# Mutations in an antibody Fv modelled against a bacterial thioredoxin-like protein

The target was a bacterial thioredoxin-like fold domain-containing protein.

Target sequence: MEPHEKATQDCLAIEDDGAALACLKKVIEQYSDSDSCRPKLVLLVQEGCMPCKEEAALHKDDIARGIVQKISVNSSEGFAIAKKNDIFRIPSLLLLDCHDNLIMPV

Starting Fv, numbered sequentially along each chain: VH: QVQLVQSGAEVKKPGSSVKVSCKASGGNSKNRVYSWVRQAPGQGLEWMGGILRALGITNYAQKFQGRVTITADESSAYMELSSLRSEDTAVYYCATREAFSRYVALLYWGQGTLVTVSS VL: DIQMTQSPSTLSASVGDRVTITCRASQNVRKFLAWYQQKPGKAPNLLIYKASSLQTGVPSRFSGSGSGTEFTLTISSLQPDDLATYYCQQSVRRLTFGQGTKVEVK

Predicted complex (target, then binder):
């Protein structure tokens, strides 16, 4: 198991959702320079979606810093992520591996 | 409040197909997600698949991949199961979640449709 | 698919008893866990979502707890109306139900 995979699983063991998310954000920042396959946080959104705008606003700073990647399901990348991982709800905040496989919805 | 009304009972021969409909009324149709769940006589609940109506995104339980097709239009969802076998005899339910819920939990259920597969 | 295993399969109890049903997931599902009650000939009825949140209209004698891989449904004082089969369900990836727990009168 890669070191960031272990760190990610340790974060997901935290029962409190806010603390788990904060833990995940630190892992993403800490391993940003790693050559290895590392996880990412993706906010899937849709154009013309008011709940999506509200959710993006909650993560504004993290989106600006690149810790959360906002991706539209209207794009080919966003649609592929949603279909590959059976994502039924938009907006969705997703923890993905480097191959865009769903590790855990957050 | 959402009401789900399903099509009537069906008797089918092995090897044929069945298509069950589920009409939704009431509530907000935006971001509606339909799930199909079956229950064989005396057995537990088995999720078959679902569809996010607005985007047409489907997912299917691995057991049914290749045999089930779920579609939807503005007011209804449909589940088609092909290559029927006697073990497909079951009550088929449609169900939907509360709109914009963070957790997928099936709040509204149809009345069920009995599909009997016999020669 | 994520497998959900309930125990016991059948439970015999008297009116007034405290009843506990367990559900185990094959992998971490965090709090993406719901509980349902089903009476013969009827569609299932949602009791609990988000592992511990009581659905509107459900009596307060029902409670849920757990996170991750182990969950419990508790009925603090069994009533005649509670004699039914109970199912857990995860929603991390696709949906899967436990095999059910039938609660019977002793």
């Amino acid at each position: 198991m890669e070191p960031h995979e272990k760190a990610t699983q340790d974060c997901l063991a935290i029962e409190d959702d806010g603390a788990a998310l904060a833990c995940l954000k630190k892992v993403i920042e800490q391993y940003s320079d790693s050559d290895s396959c590392r996880p990412k946080l993706v906010l899937l959104v849709q154009e013309g979606c008011m709940p999506c705008k509200e959710e993006a606003a909650l993560h504004k700073d993290d989106i600006a810093r690149g810790i959360v990647q906002k991706i539209s399901v209207n794009s080919s990348e966003g649609f592929a992520i949603a279909k590959k991982n059976d994502i039924f709800r938009i907006p969705s905040l997703l923890l993905l591996d480097c191959h865009d496989n769903l590790i855990m919805p957050v | 409040q959402v009401q789900l009304v399903q099509s009537g009972a069906e008797v089918k021969k092995p090897g044929s197909s069945v298509k069950v409909s589920c009409k939704a009324s009431g509530g907000n149709s935006k971001n509606r997600v339909y799930s199909w769940v079956r229950q064989a006589p005396g057995q537990g609940l088995e999720w078959m698949g679902g569809i996010l109506r607005a985007l047409g995104i489907t997912n299917y339980a691995q057991k049914f991949q290749g045999r089930v097709t779920i579609t939807a239009d503005e007011s209804s969802a449909y589940m088609e199961l092909s290559s029927l076998r006697s073990e497909d005899t079951a009550v088929y339910y449609c169900a939907t979640r509360e709109a914009f819920s963070r957790y997928v939990a099936l709040l509204y259920w149809g009345q069920g449709t009995l599909v009997t597969v016999s020669s | 698919d994520i497998q959900m295993t309930q125990s016991p399969s059948t439970l015999s109890a008297s009116v007034g008893d405290r009843v506990t049903i367990t559900c185990r997931a094959s992998q971490n599902v965090r709090k993406f866990l719901a509980w349902y009650q089903q009476k013969p000939g009827k569609a299932p009825n949602l009791l609990i979502y988000k592992a511990s949140s009581l659905q509107t209209g459900v009596p307060s004698r029902f409670s849920g707890s757990g996170s991750g891989t182990e969950f419990t449904l508790t009925i603090s004082s069994l009533q005649p109306d509670d004699l039914a089969t109970y199912y857990c369900q995860q929603s991390v990836r696709r949906l899967t139900f436990g095999q059910g727990t039938k609660v019977e009168v002793k």

All structures and effects on binding were estimates from structure prediction, and none was measured.

## 1. Heavy F100H + light R94G

Heavy F100 (CDR-H3) rested against target P51, and light R94 (CDR-L3) formed a salt bridge with target D86. Relative to the parent sequence, here the starting design, predicted binding was worse. Neither new residue held a steady contact. Histidine is more polar than phenylalanine and glycine has no side chain to pair with aspartate, so either loss could have been responsible.

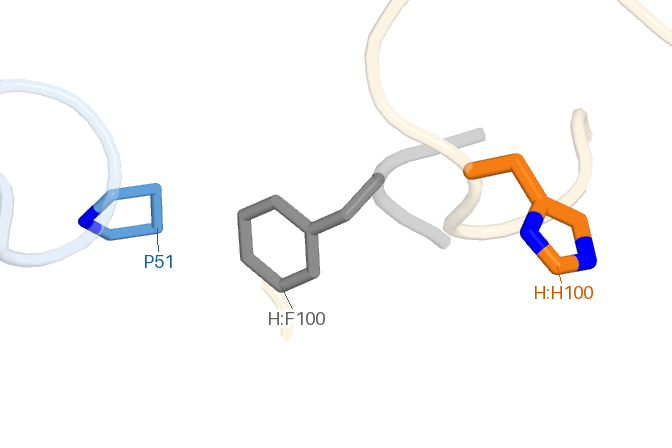
Heavy F100H near target P51, with the old side chain gray, the new one orange and target residues blue. Each close-up shows one of several predicted models, with close polar atoms joined by dashes; the text follows the consensus of the predictions, so the two can differ.

## 2. Heavy F100L + Y103Q

Both mutations lay in CDR-H3, where F100 contacted target P51 and Y103 only grazed target D17. Predicted affinity held steady, and the parent sequence was retained. L100 packed against target P51 and I90, while Q103 made no lasting contact. Heavy A99 gained a backbone hydrogen bond with target I90, and light K31 met target E15. Leucine apparently supplied enough nonpolar surface to replace the ring.

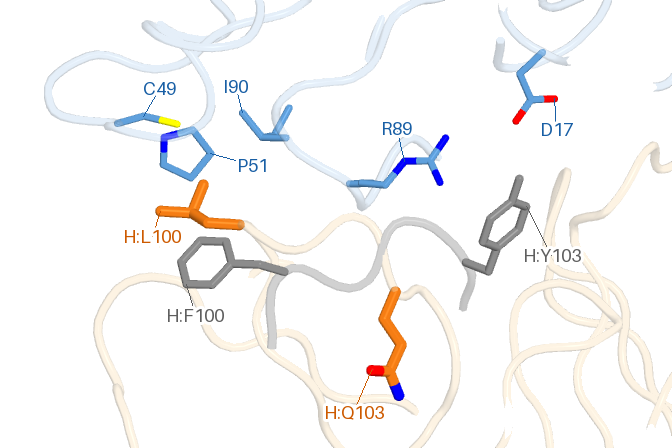
Heavy F100L + Y103Q with target D17, C49, P51, R89 and I90.

## 3. Light V92L

Light V92 (CDR-L3) lay against M104 in a target strand. The computed effect of V92L on binding was unfavorable. Leucine kept that contact, reached target P105 and hydrogen-bonded to target R89 through its backbone. However, light R30 lost its bonds to the backbone of target L12 and I14, and light R93 lost its salt bridge to target D86. The larger side chain probably displaced neighboring interactions worth more than those it added.

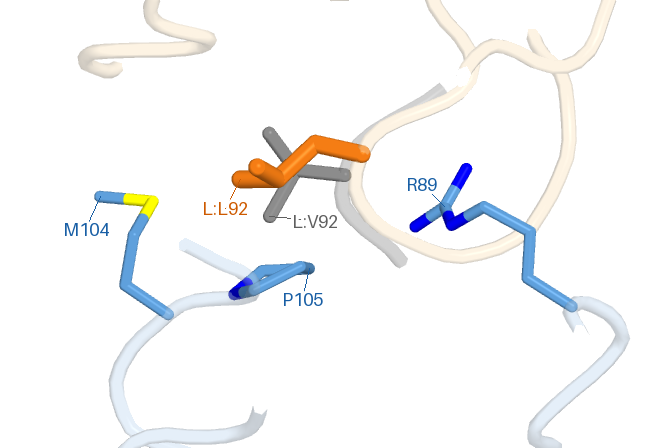
Light V92L with target R89, M104 and P105.

## 4. Light F32R

Light F32 (CDR-L1) packed against target P105. The variant's modelled grip on the target was looser than before. Arginine still touched P105, but light N28 lost its hydrogen bond to the backbone of target L12. A flexible cation was presumably a poorer partner for proline than an aromatic ring, particularly with target R89 nearby.

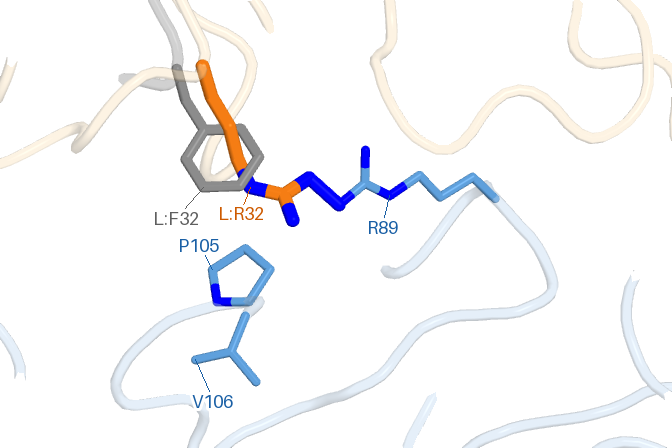
Light F32R with target R89, P105 and V106.

## 5. Heavy Y103F

Heavy Y103 made only marginal contact with target D17. Introducing Y103F was predicted to leave binding intact, and the parent sequence stayed. Phenylalanine merely brushed target R89. Together with variant 2, this suggested that neither the hydroxyl nor the ring contributed much.

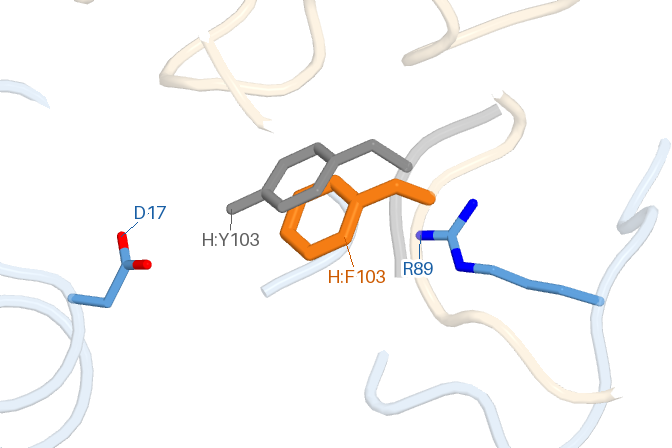
Heavy Y103F with target D17 and R89.

## 6. Heavy I51V + I57S

In CDR-H2, I51 scarcely reached target F88, whereas I57 packed against F79 on a target helix. The variant was expected to bind less readily. V51 remained peripheral, and S57 held no steady contact. Removing hydrophobic cover from F79 was the likelier cause, although the mutations were not tested separately.

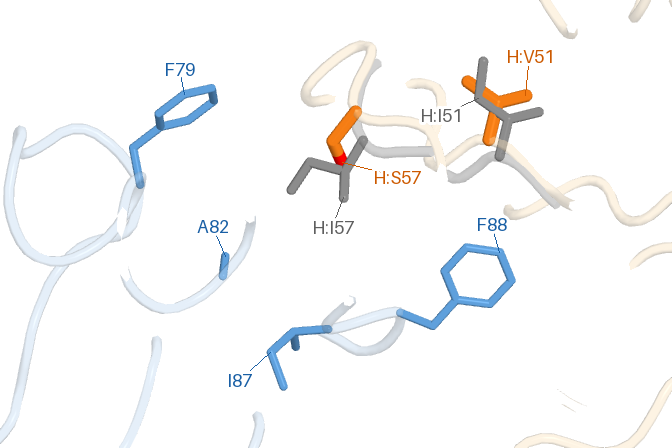
Heavy I51V + I57S with target F79, A82, I87 and F88.

## 7. Light N28Q

Light N28 (CDR-L1) hydrogen-bonded to the backbone of target L12 and touched target M104. Predicted binding was equivalent to that of the parent sequence, which was kept. Glutamine preserved the packing but not the hydrogen bond, suggesting that this bond alone mattered little.

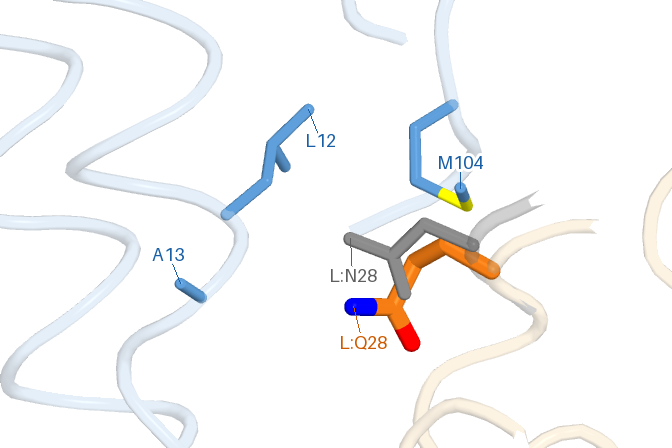
Light N28Q with target L12, A13 and M104.

## 8. Heavy N59Q

Heavy N59 (CDR-H2) lay against target D86 and F88. With N59Q, computed affinity was essentially unchanged, and the mutation was not adopted. The longer amide kept both contacts and added a hydrogen bond to D86. That bond may only have replaced one that the aspartate would otherwise make with water.

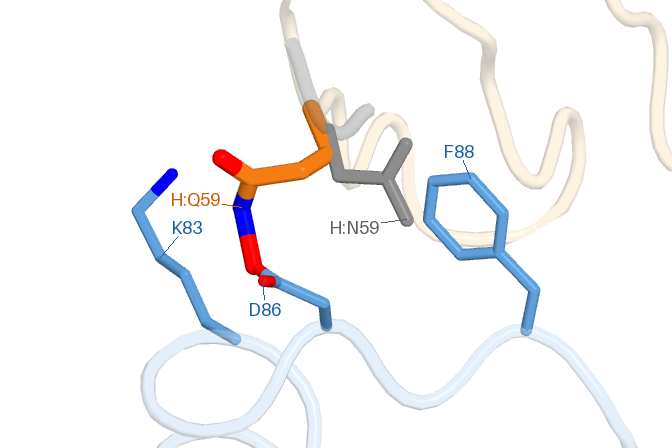
Heavy N59Q with target K83, D86 and F88.

## 9. Light R30K + F32P

Light R30 (CDR-L1) hydrogen-bonded to the backbone of target L12, I14 and E15, formed a salt bridge with D17 and packed against M104. Light F32 covered target P105. The predicted effect on binding was strongly unfavorable, and the Fv could not be placed reliably. Lysine retains the charge but lacks arginine's broad array of hydrogen-bond donors, while proline removes the aromatic ring and constrains the loop. Either could have disrupted the interface.

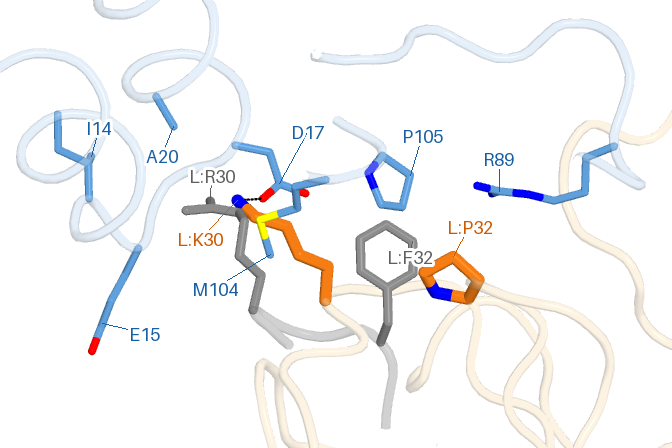
Light R30K + F32P with target I14, E15, D17, A20, R89, M104 and P105.

## 10. Heavy R97L + light R30E

Heavy R97 (CDR-H3) lightly touched target F88 and R89, while light R30 engaged the target's L12–D17 segment. The predicted grip was far looser than before, and the binding mode was uncertain. Glutamate cannot donate arginine's hydrogen bonds and would likely be repelled by target E15 and D17. A contribution from R97L could not be excluded.

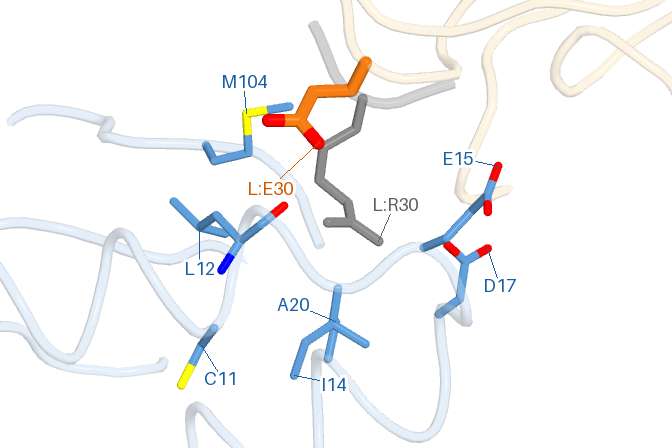
Light R30E with target C11, L12, I14, E15, D17, A20 and M104.

## 11. Heavy L55N + light R30M

Heavy L55 (CDR-H2) contacted target V73, and light R30 bound the backbone and acidic side chain around target D17. Introducing the pair was predicted to lower binding sharply, leaving no dependable model of the complex. Methionine offers length without charge or side-chain donors, and asparagine is a polar partner for valine. Loss of R30 was common to variants 9–11, which implicated it without isolating it.

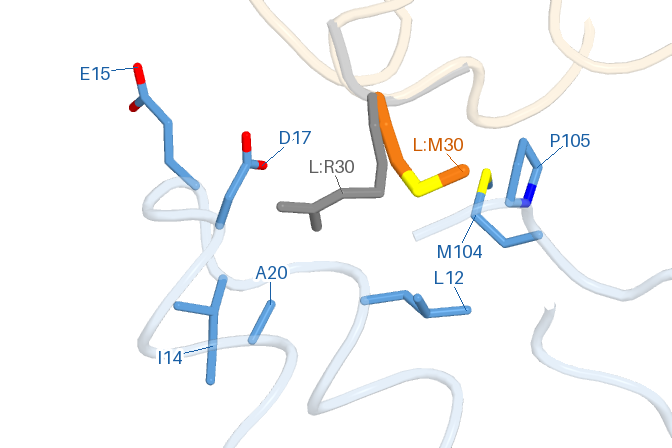
Light R30M, laid onto the parent's pose, with target L12, I14, E15, D17, A20, M104 and P105.

## 12. Heavy G50F + L52F

In CDR-H2, G50 hardly reached target F88, and L52 packed against it. The variant was predicted to bind more readily and became the parent sequence. F50 contacted target D86 and F88, and F52 contacted F88 and I90. Light L95 also met F88 as heavy N59 lost touch with it, and the heavy T58 backbone bonded to target K83. The rings probably enclosed the hydrophobic F88 loop more fully, although their separate contributions were unresolved.

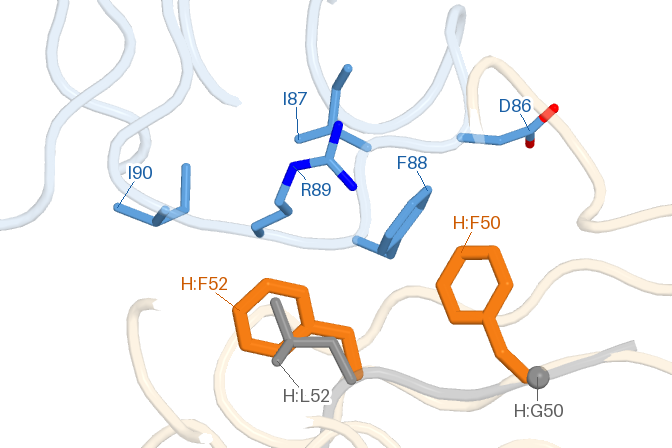
Heavy G50F + L52F with target D86, I87, F88, R89 and I90.

## 13. Heavy A54E + A99P

Heavy A54 (CDR-H2) just reached target Q46, and A99 (CDR-H3) had no steady contact. Predicted binding was better than that of the parent sequence, and both mutations were carried forward. E54 hydrogen-bonded to Q46, while P99 remained out of contact but may have stiffened its loop. The gain came despite the loss of hydrogen bonds from heavy T58 to target K83 and light R93 to target K84, and of the salt bridge from light R94 to target D86. Those links therefore appeared dispensable in this background.

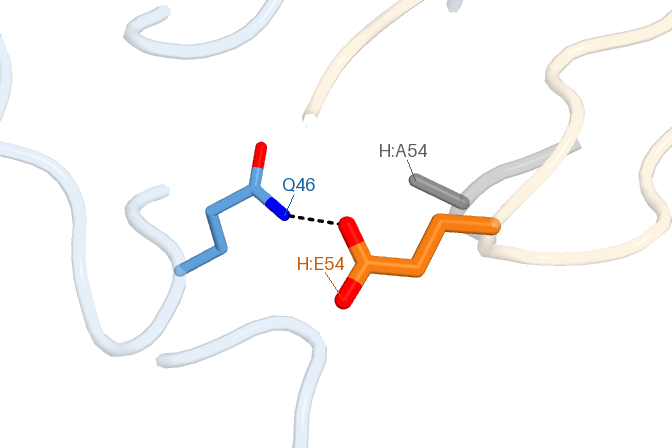
Heavy A54E with target Q46.

## 14. Light N28Q + R30H

Light N28 bonded to the backbone of target L12, and R30 to that of L12 and I14 while pairing with D17. Both touched target M104. Modelled affinity fell. Q28 kept the asparagine's contacts, but H30 only packed against D17 and M104. Heavy I57 shifted from target F79 to D86, heavy G56 bonded to target K83, and light K31 met target D17. Because N28Q had been neutral earlier, the shorter, largely uncharged histidine was the probable cause.

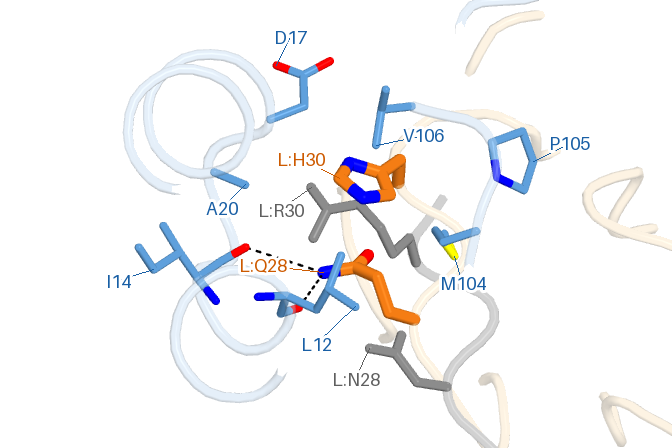
Light N28Q + R30H with target L12, I14, D17, A20, M104, P105 and V106.

## 15. Heavy S101D

Heavy S101 (CDR-H3) only skimmed target R89 in the parent sequence. The computed effect of S101D on binding was favorable, and the mutation was adopted. Aspartate touched R89 just as lightly, so the contacts did not explain the gain. Longer-range attraction or a change in loop conformation was possible.

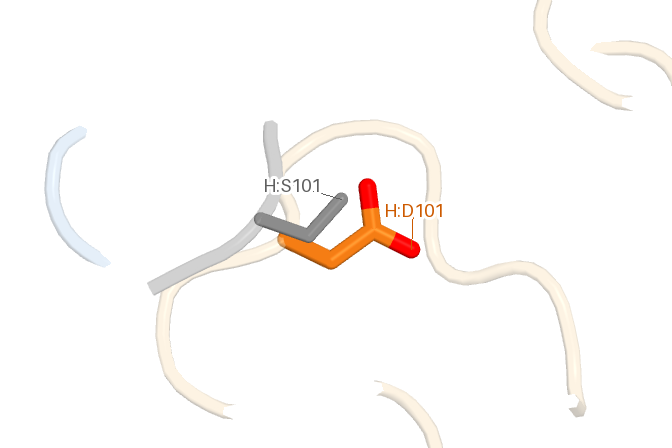
Heavy S101D, with no target residue close enough to be drawn.

## 16. Heavy D101E

Heavy D101 sat at the fringe of target R89. The predicted grip of the D101E variant was looser than before. Glutamate was similarly peripheral and carried the same charge. Charge alone thus seemed insufficient to explain the preference for aspartate, whose shorter side chain may have suited the loop better.

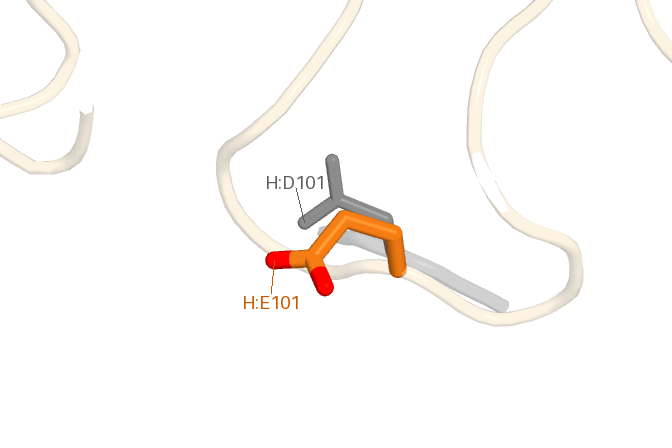
Heavy D101E, with no target residue near enough to appear.

## 17. Light K31S + R93L

Light K31 (CDR-L1) lay against target E15, and R93 (CDR-L3) grazed target L102. Introducing both mutations was predicted to lower binding. S31 only brushed target D17, L93 stayed marginal, and light R30 lost its bond to the backbone of target E15. Removing positive charge from a light chain facing an acidic loop was a plausible cause, but neither mutation was isolated.

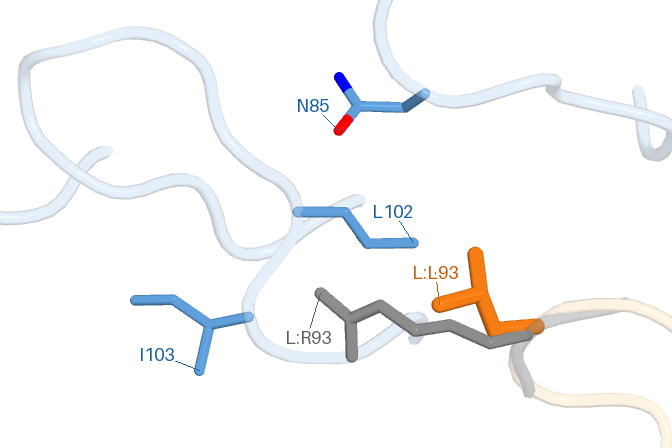
Light R93L with target N85, L102 and I103.

## Final design and target preferences

The best design was variant 15, carrying heavy G50F + L52F + A54E + A99P + S101D and an unchanged light chain. Its predicted binding was far better than that of the starting design, and its interface was modelled with confidence.

Final sequence: VH: QVQLVQSGAEVKKPGSSVKVSCKASGGNSKNRVYSWVRQAPGQGLEWMGFIFRELGITNYAQKFQGRVTITADESSAYMELSSLRSEDTAVYYCATREPFDRYVALLYWGQGTLVTVSS VL: DIQMTQSPSTLSASVGDRVTITCRASQNVRKFLAWYQQKPGKAPNLLIYKASSLQTGVPSRFSGSGSGTEFTLTISSLQPDDLATYYCQQSVRRLTFGQGTKVEVK

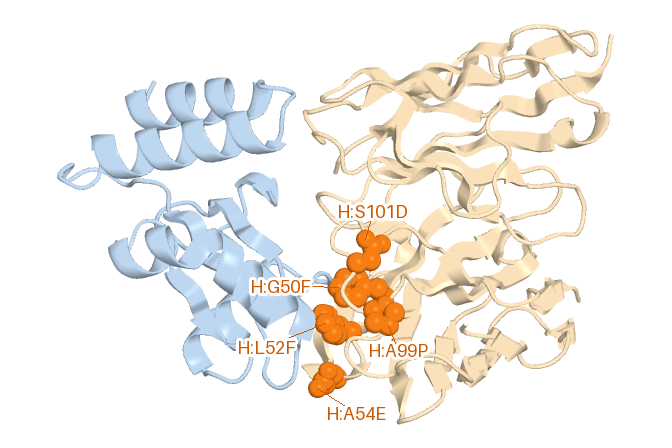
The final complex, with the target pale blue, the binder pale orange and side chains that differ from the start as orange spheres.

The predictions favored a hydrophobic enclosure for target F88 and I90, formed by phenylalanines at heavy 50 and 52 with support from heavy V33, heavy V104 and light L95. At the target's acidic L12–D17 segment, they favored arginine at light 30, which can combine backbone hydrogen bonds with a salt bridge. Every variant that replaced it fared worse, though each carried a second mutation.

Around these sites, the models favored nonpolar side chains: heavy I57 against target F79, phenylalanine or leucine at heavy 100 against target P51, and light F32 and the compact V92 against target M104 and P105. Heavy E54, bonded to target Q46, was favored together with heavy P99, and aspartate was preferred to serine or glutamate at heavy 101. Heavy 59, heavy 103 and light 28 tolerated conservative changes. The predictions argued against placing polar or charged residues on the hydrophobic patches, enlarging light 92, and stripping positive charge from CDR-L1.